# Reading a nanobody's interface with acylphosphatase

We start with a 120-residue nanobody, modelled against the strands and a neighbouring loop of acylphosphatase from Roseibacillus.

Here is the nanobody: EVQLVESGGGLVQAGGSLRLSCAASGFSISNSFAYWYRQAPGKEREWVAAIFLSGSTTYADSVKGRFTISRDNSKNTVYLQMNSLKPEDTAVYYCNVIVKIARFLSEDYWGQGTQVTVSS

And here is its target: MIARQTIFEGRVQGVGFRYSCKELAKGYDLTGSVENLPDGTVRLILQGEAHEIDEYLQDLSEESALAHHIKGSLTTPVEVDENRIGFLILK

Structure prediction before any mutation:
Amino acid sequence: MIARQTIFEGRVQGVGFRYSCKELAKGYDLTGSVENLPDGTVRLILQGEAHEIDEYLQDLSEESALAHHIKGSLTTPVEVDENRIGFLILK
Amino acid sequence: EVQLVESGGGLVQAGGSLRLSCAASGFSISNSFAYWYRQAPGKEREWVAAIFLSGSTTYADSVKGRFTISRDNSKNTVYLQMNSLKPEDTAVYYCNVIVKIARFLSEDYWGQGTQVTVSS
């Protein structure tokens, strides 16, 4: 069980990106959240097994309908939140 | 061995300009998101500007048109050019760099800050 934050830059706000992240999460055993940041990026938190997180990120970046909106991303480790349930769209 | 060091702060009159530098050592800034934040006394740290992996830049509304963030990969340095400075720009300015070190791994670094004081 680990948690990672990914920050996406590109045409990622106002295009249904957060909704697509939530829909994709239904196919994985992951919890997390997604939100728009003031700098124009999207912050994605994924929590679960490392291979599930890696497969999710690969699918989002390469196979999803929104892959071409992503110009770049950075992933960093974050603390596991043991109280996290589901996958939430934050503001 | 890994460091971010801000410099270029100081005292300036309103309407003046300063250029802040954030020099990195021990890693390359070419694969990074770089940010400037500022914190005035008694206030929370606020985001000012960002430059991303793609080279795209974004700015807080309060500084748009006056501040420019840039990255010089050959000097391994991030800059903040601040023009038309106002007393409300007075703050400690912090450089933050998140560098990709592997496909799904990045490191987050912060400088110690540099003081900018704008007199009316």

Every structure and binding outcome here is computed, and none has been measured. Residues are numbered sequentially along each chain, not by an antibody scheme.

From CDR1, Phe33 rests on the target's Ile7, Glu9, Ser73 and Leu74. In CDR2, Phe52 and Ser54 meet target Glu9, while Thr58 joins framework Trp47 at the loop carrying target Asp39. Binder Leu53, Ile98 and Lys100 gather around target Leu74. Further along CDR3, Arg103 pairs with target Glu62, Phe104 leans on target Asp54 and Leu57, and Ser106 hydrogen-bonds to target Thr75.

We compare each mutant with the parent sequence, meaning the best design so far.

## S56I/L105T

When introduced into this binder, S56I/L105T has no appreciable effect on predicted binding. Ile56 settles against target Lys71, which serine only brushed, and position 105 stays at the fringe of target Thr75. The added packing brings no evident benefit, so we keep the parent sequence.

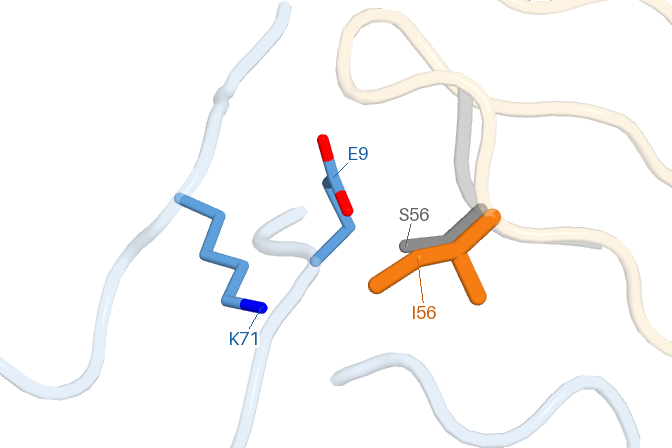
S56I beside target Glu9 and Lys71, with the old side chain gray, the new one orange and target residues blue. Throughout, dashed lines are the polar contacts of just the one model drawn; some don't hold up in repeat predictions, and the text doesn't count them.

## F52L/L53T

In silico, the F52L/L53T mutant's affinity declines sharply. Phe52 had covered target Glu9, Asp39 and Thr41, and Leu53 target Gly72 and Leu74; now the binder cannot be placed reliably. Shrinking both side chains may remove too much packing surface.

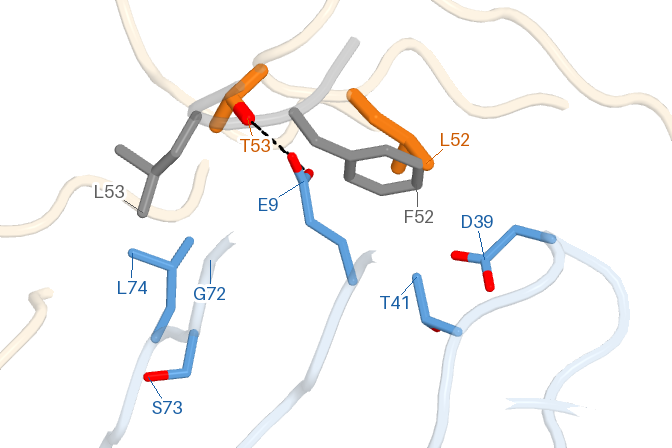
F52L/L53T with target Glu9, Asp39, Thr41 and Gly72 through Leu74.

## F104L/S106E

Here's what F104L/S106E does: it greatly lowers predicted affinity. No dependable pose emerges. Ser106 sat close against the backbone of target Thr75, where a long, charged glutamate may not fit, but we have also removed the ring beside target Asp54 and Leu57.

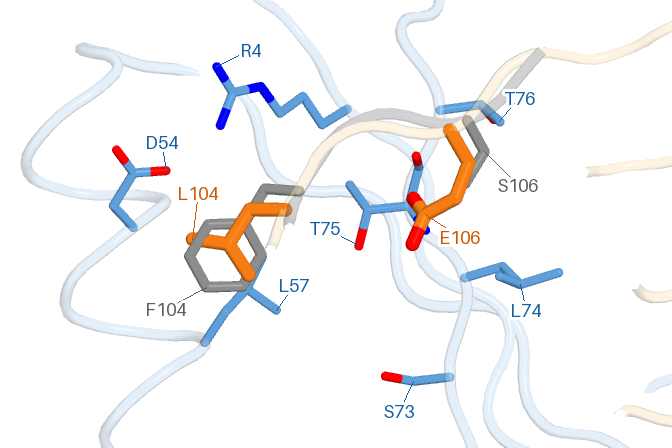
F104L/S106E near target Asp54, Leu57 and Ser73 through Thr76.

## F33Y/S106T

After F33Y/S106T, we expect a large loss in affinity. The additions are small, a hydroxyl on the ring facing target Ile7 and Leu74 and a methyl beside target Thr75, yet the pose becomes uncertain. Perhaps at least one site has little room to spare.

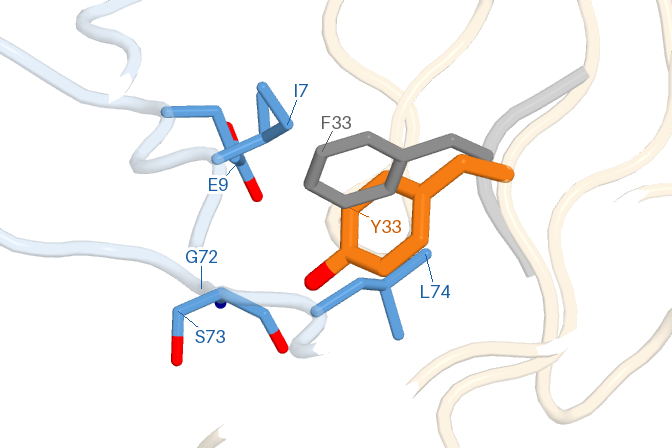
F33Y laid onto the parent's pose, with target Ile7, Glu9 and Gly72 through Leu74.

## L53F/S106Y

Against the target, L53F/S106Y is predicted to perform far worse than the parent sequence. Aromatic rings replace the leucine on target Leu74 and the serine bonded to target Thr75. Crowding is plausible, though we have no trustworthy pose to check.

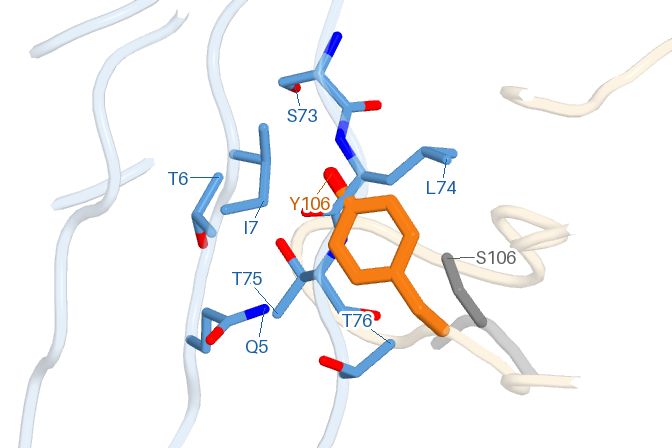
S106Y laid onto the parent's pose, near target Gln5 through Ile7 and Ser73 through Thr76.

## L105M/S106A

Introducing L105M/S106A improves predicted binding. Ala106 gives up serine's side-chain hydrogen bond, keeps the backbone bond to target Thr75, and now packs against target Leu74. Binder Phe104 also gains contact with that threonine, which Met105, like leucine, only grazes. A small nonpolar residue seems to suit this spot beside the strand. We carry both changes forward.

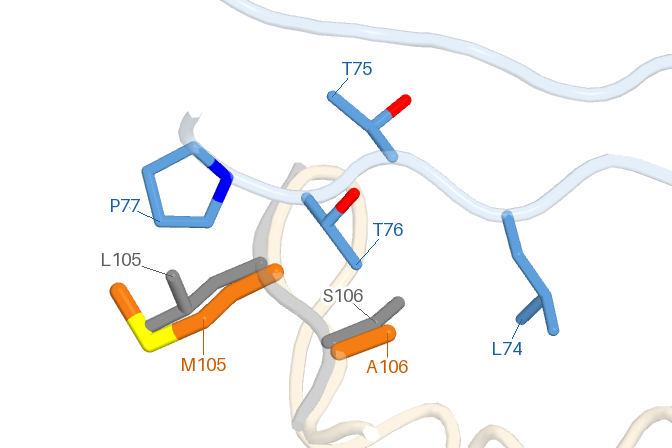
L105M/S106A along target Leu74 through Pro77.

## F33M/F104Y

The computed affinity of F33M/F104Y declines relative to our new parent sequence. Met33 reaches the same target residues as phenylalanine. Tyr104 keeps target Leu57 but trades Asp54 and Thr75 for a hydrogen bond to the target's Gln58 backbone. A flexible methionine may replace a flat ring poorly, although either change could be responsible.

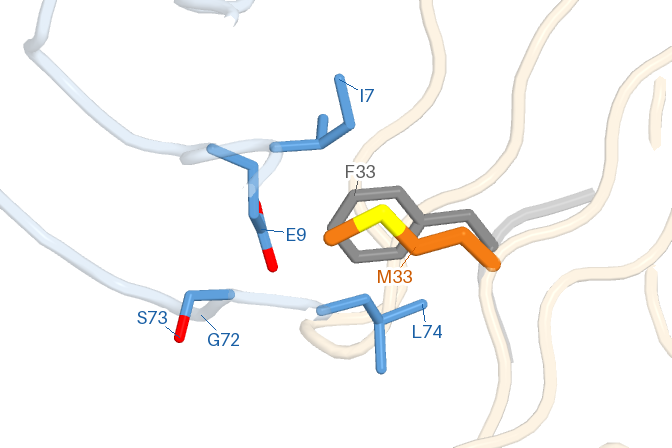
F33M against target Ile7, Glu9 and Gly72 through Leu74.

## T58S/R103K

What does T58S/R103K do? It raises predicted affinity. Ser58 preserves threonine's packing and hydrogen bond at target Asp39. Lys103 keeps the salt bridge to target Glu62 and adds a hydrogen bond to target Gln58, while binder Phe104 leaves target Thr75. The new bond may help, but we cannot divide the credit. Both changes join the parent sequence.

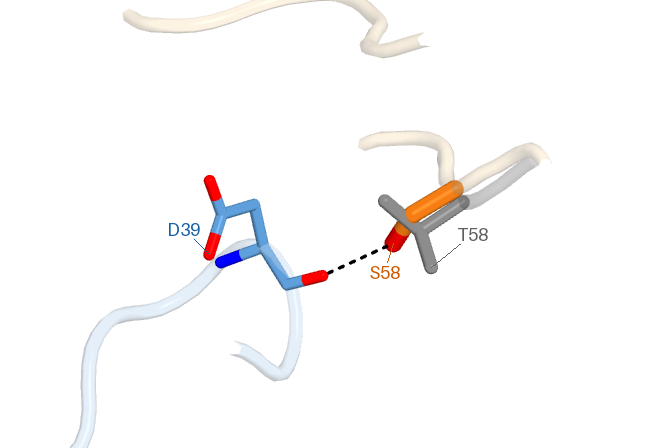
T58S beside target Asp39.

## M105L

After M105L, the binder shows parity with the parent sequence in modelled affinity. The restored leucine merely skims target Thr75 and Pro77, and methionine was similarly peripheral. This reversal suggests that S106A drove the gain from L105M/S106A. Met105 stays.

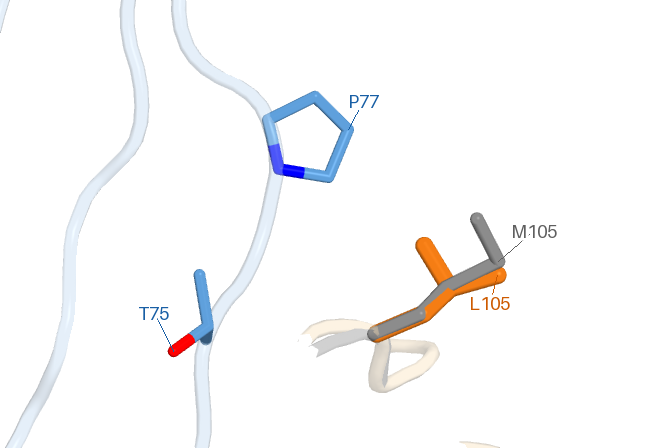
M105L near target Thr75 and Pro77.

## F33A/S58R

The F33A/S58R mutant performs far worse in prediction. Of the ring's broad contact, Ala33 retains just a light touch on target Leu74. Arg58 loses the hydrogen bond to target Asp39, and binder Ser54 loses its backbone bond to target Glu9 and its packing on Lys71. The damage appears to spread beyond the changed positions.

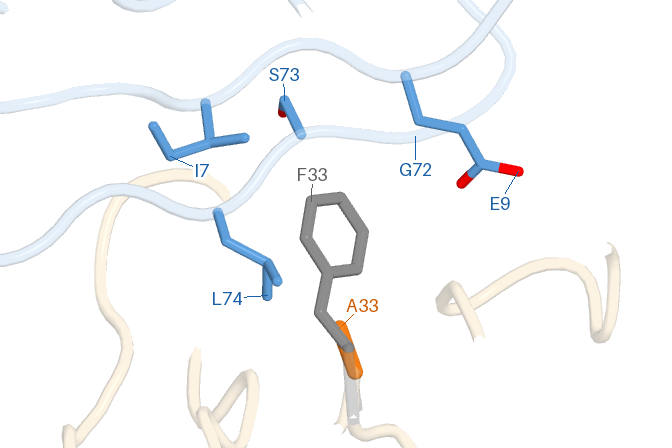
F33A with target Ile7, Glu9 and Gly72 through Leu74.

## S32Q/F104G

When introduced together, S32Q/F104G severely impairs predicted binding, leaving no convincing pose. Ser32 had no steady partner, while Phe104 lay against target Leu57. Glycine might make CDR3 too flexible, or glutamine might disturb CDR1; the contacts don't settle it.

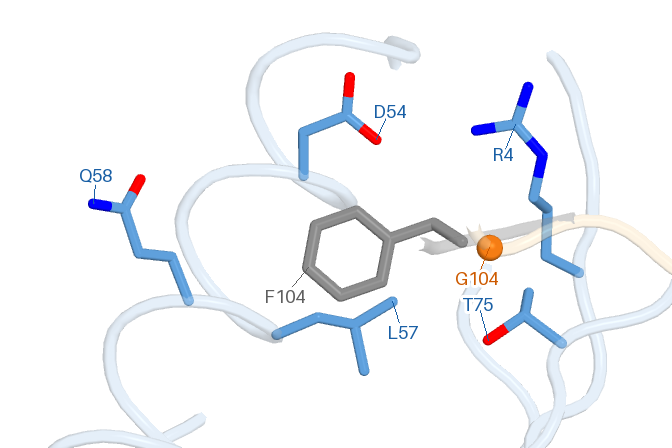
F104G with target Arg4, Asp54, Leu57, Gln58 and Thr75.

## Y35F/F52M

In silico, affinity falls steeply with Y35F/F52M, and the binder's placement is unresolved. Tyr35 only brushed target Ile7 and Asp39, whereas Phe52 pressed on target Glu9, Asp39 and Thr41. Losing that ring again is suspicious, but the hydroxyl of Tyr35 could matter too.

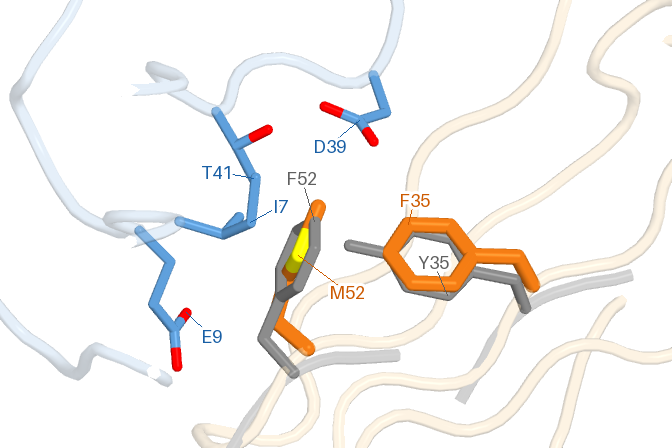
Y35F/F52M near target Ile7, Glu9, Asp39 and Thr41.

## I98A/K100P

Here's what I98A/K100P does: it lowers expected affinity substantially. Ala98 scarcely reaches target Leu74, where isoleucine had packed. Pro100 keeps its contact there, and binder Met105 even gains target Arg4 and Pro77. Lost hydrophobic cover, or proline's constraint on the loop, probably outweighs those gains.

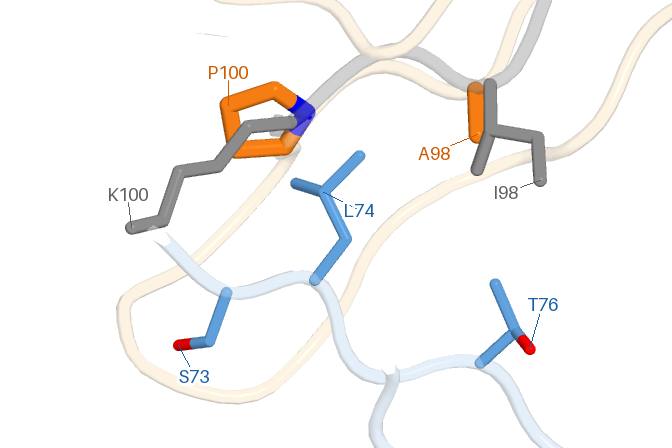
I98A/K100P beside target Ser73, Leu74 and Thr76.

## F33V/A106D

After F33V/A106D, we see a large predicted loss in affinity, with no reliable pose. Both original residues touched target Leu74. Valine offers less surface than phenylalanine, and aspartate brings a charge beside that nonpolar side chain, so either could be costly.

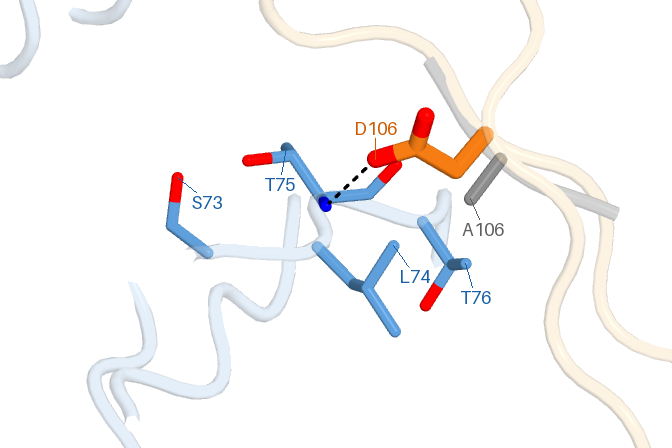
A106D along target Ser73 through Thr76.

## A106P

Against the target, A106P is modelled to perform far worse than the parent sequence. Position 106 loses steady contact and the pose shifts. Binder Leu53 gains a backbone bond to target Glu9, but contacts with target Gly72, Lys71 and Glu62 are lost. Proline has no amide hydrogen to donate, which could explain why the backbone pairing with target Thr75 disappears.

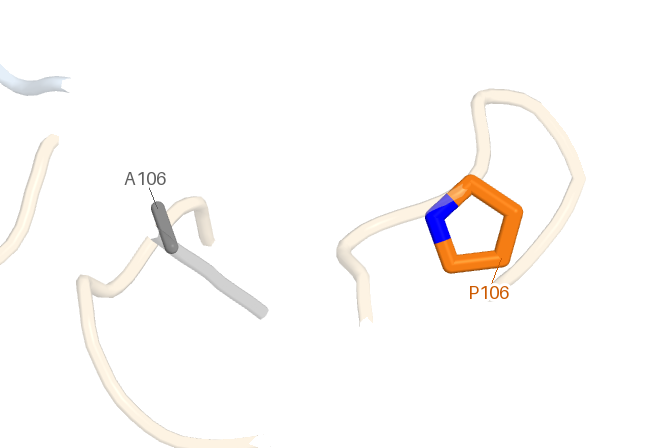
A106P, with the parent binder laid onto the mutant's pose.

## F104T

Introducing F104T improves predicted binding. Thr104 gives up the ring's contact with target Leu57 and only grazes target Thr75, and binder Lys103 loses its salt bridge to target Glu62. But binder Met105 now nestles against target Arg4, Thr76 and Pro77. The smaller, branched threonine may let CDR3 settle along the strand. We carry it forward.

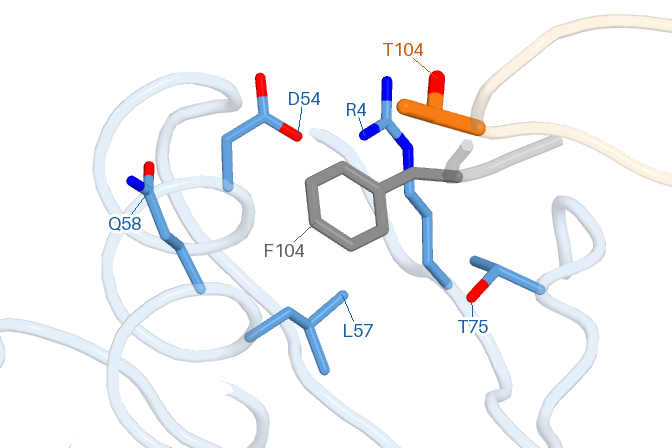
F104T with target Arg4, Asp54, Leu57, Gln58 and Thr75.

## F33Y/S58A

Computed affinity for F33Y/S58A drops far below that of the parent sequence, and no credible pose remains. Alanine lacks the hydroxyl that bonded to the backbone of target Asp39. Tyr33 again accompanies a large loss, suggesting a poor fit, although we haven't seen it alone.

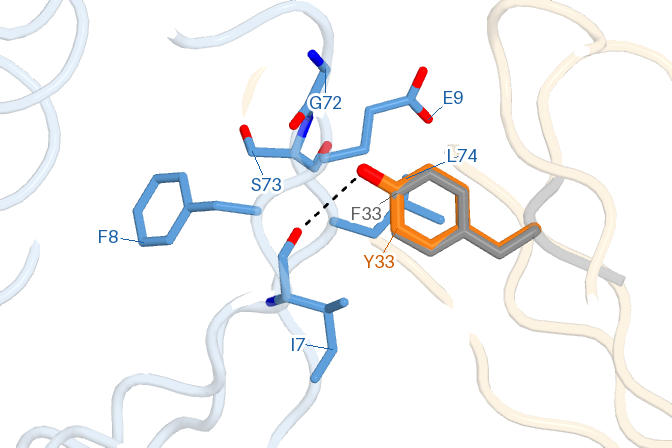
F33Y near target Ile7 through Glu9 and Gly72 through Leu74.

## F52Y/I98Y

And F52Y/I98Y? It lowers predicted affinity sharply. Tyr52 adds hydrogen bonds to target Asp39, while Tyr98 abandons target Leu74 for Ile7 and Thr76. The new bonds may not repay the cost of burying polar groups or uncovering that leucine.

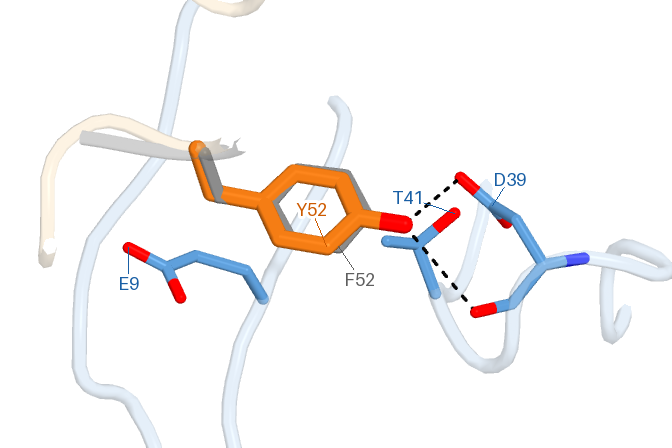
F52Y beside target Glu9, Asp39 and Thr41.

## What this target wants

The best design combines T58S/R103K/F104T/L105M/S106A. Its interface is confidently modelled, and it is predicted to bind far better than our starting nanobody.

Here is its sequence: EVQLVESGGGLVQAGGSLRLSCAASGFSISNSFAYWYRQAPGKEREWVAAIFLSGSTSYADSVKGRFTISRDNSKNTVYLQMNSLKPEDTAVYYCNVIVKIAKTMAEDYWGQGTQVTVSS

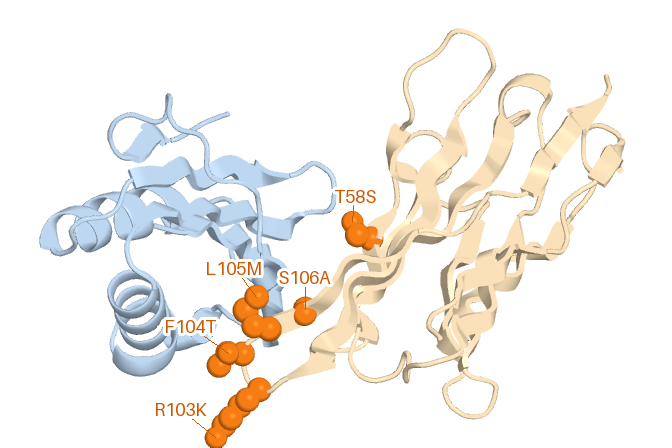
The final complex, with the target pale blue, the binder pale orange and side chains that differ from the start as orange spheres.

The predictions favor nonpolar cover over the target's strands: binder Phe33 across target Ile7 and Leu74, with binder Leu53 and Ile98 around that same leucine. They also favor keeping binder Phe52 and Trp47 against the target's Asp39 loop, and small hydroxyl side chains at binder positions 54 and 58 to bond with target Glu9 and Asp39. Most of this evidence comes from paired changes, and Trp47 and Ser54 are never varied.

In CDR3, they favor alanine at 106, paired with the backbone of target Thr75, and threonine at 104, with Met105 lying on target Arg4, Thr76 and Pro77. The salt bridge from binder position 103 appears dispensable.

They argue against proline at 106 and, less directly, against bulk or charge there, replacing Phe33, Phe52 or Ile98, and glycine at 104. In these models, extra hydrogen bonds do not rescue a mutant that disturbs the central packing.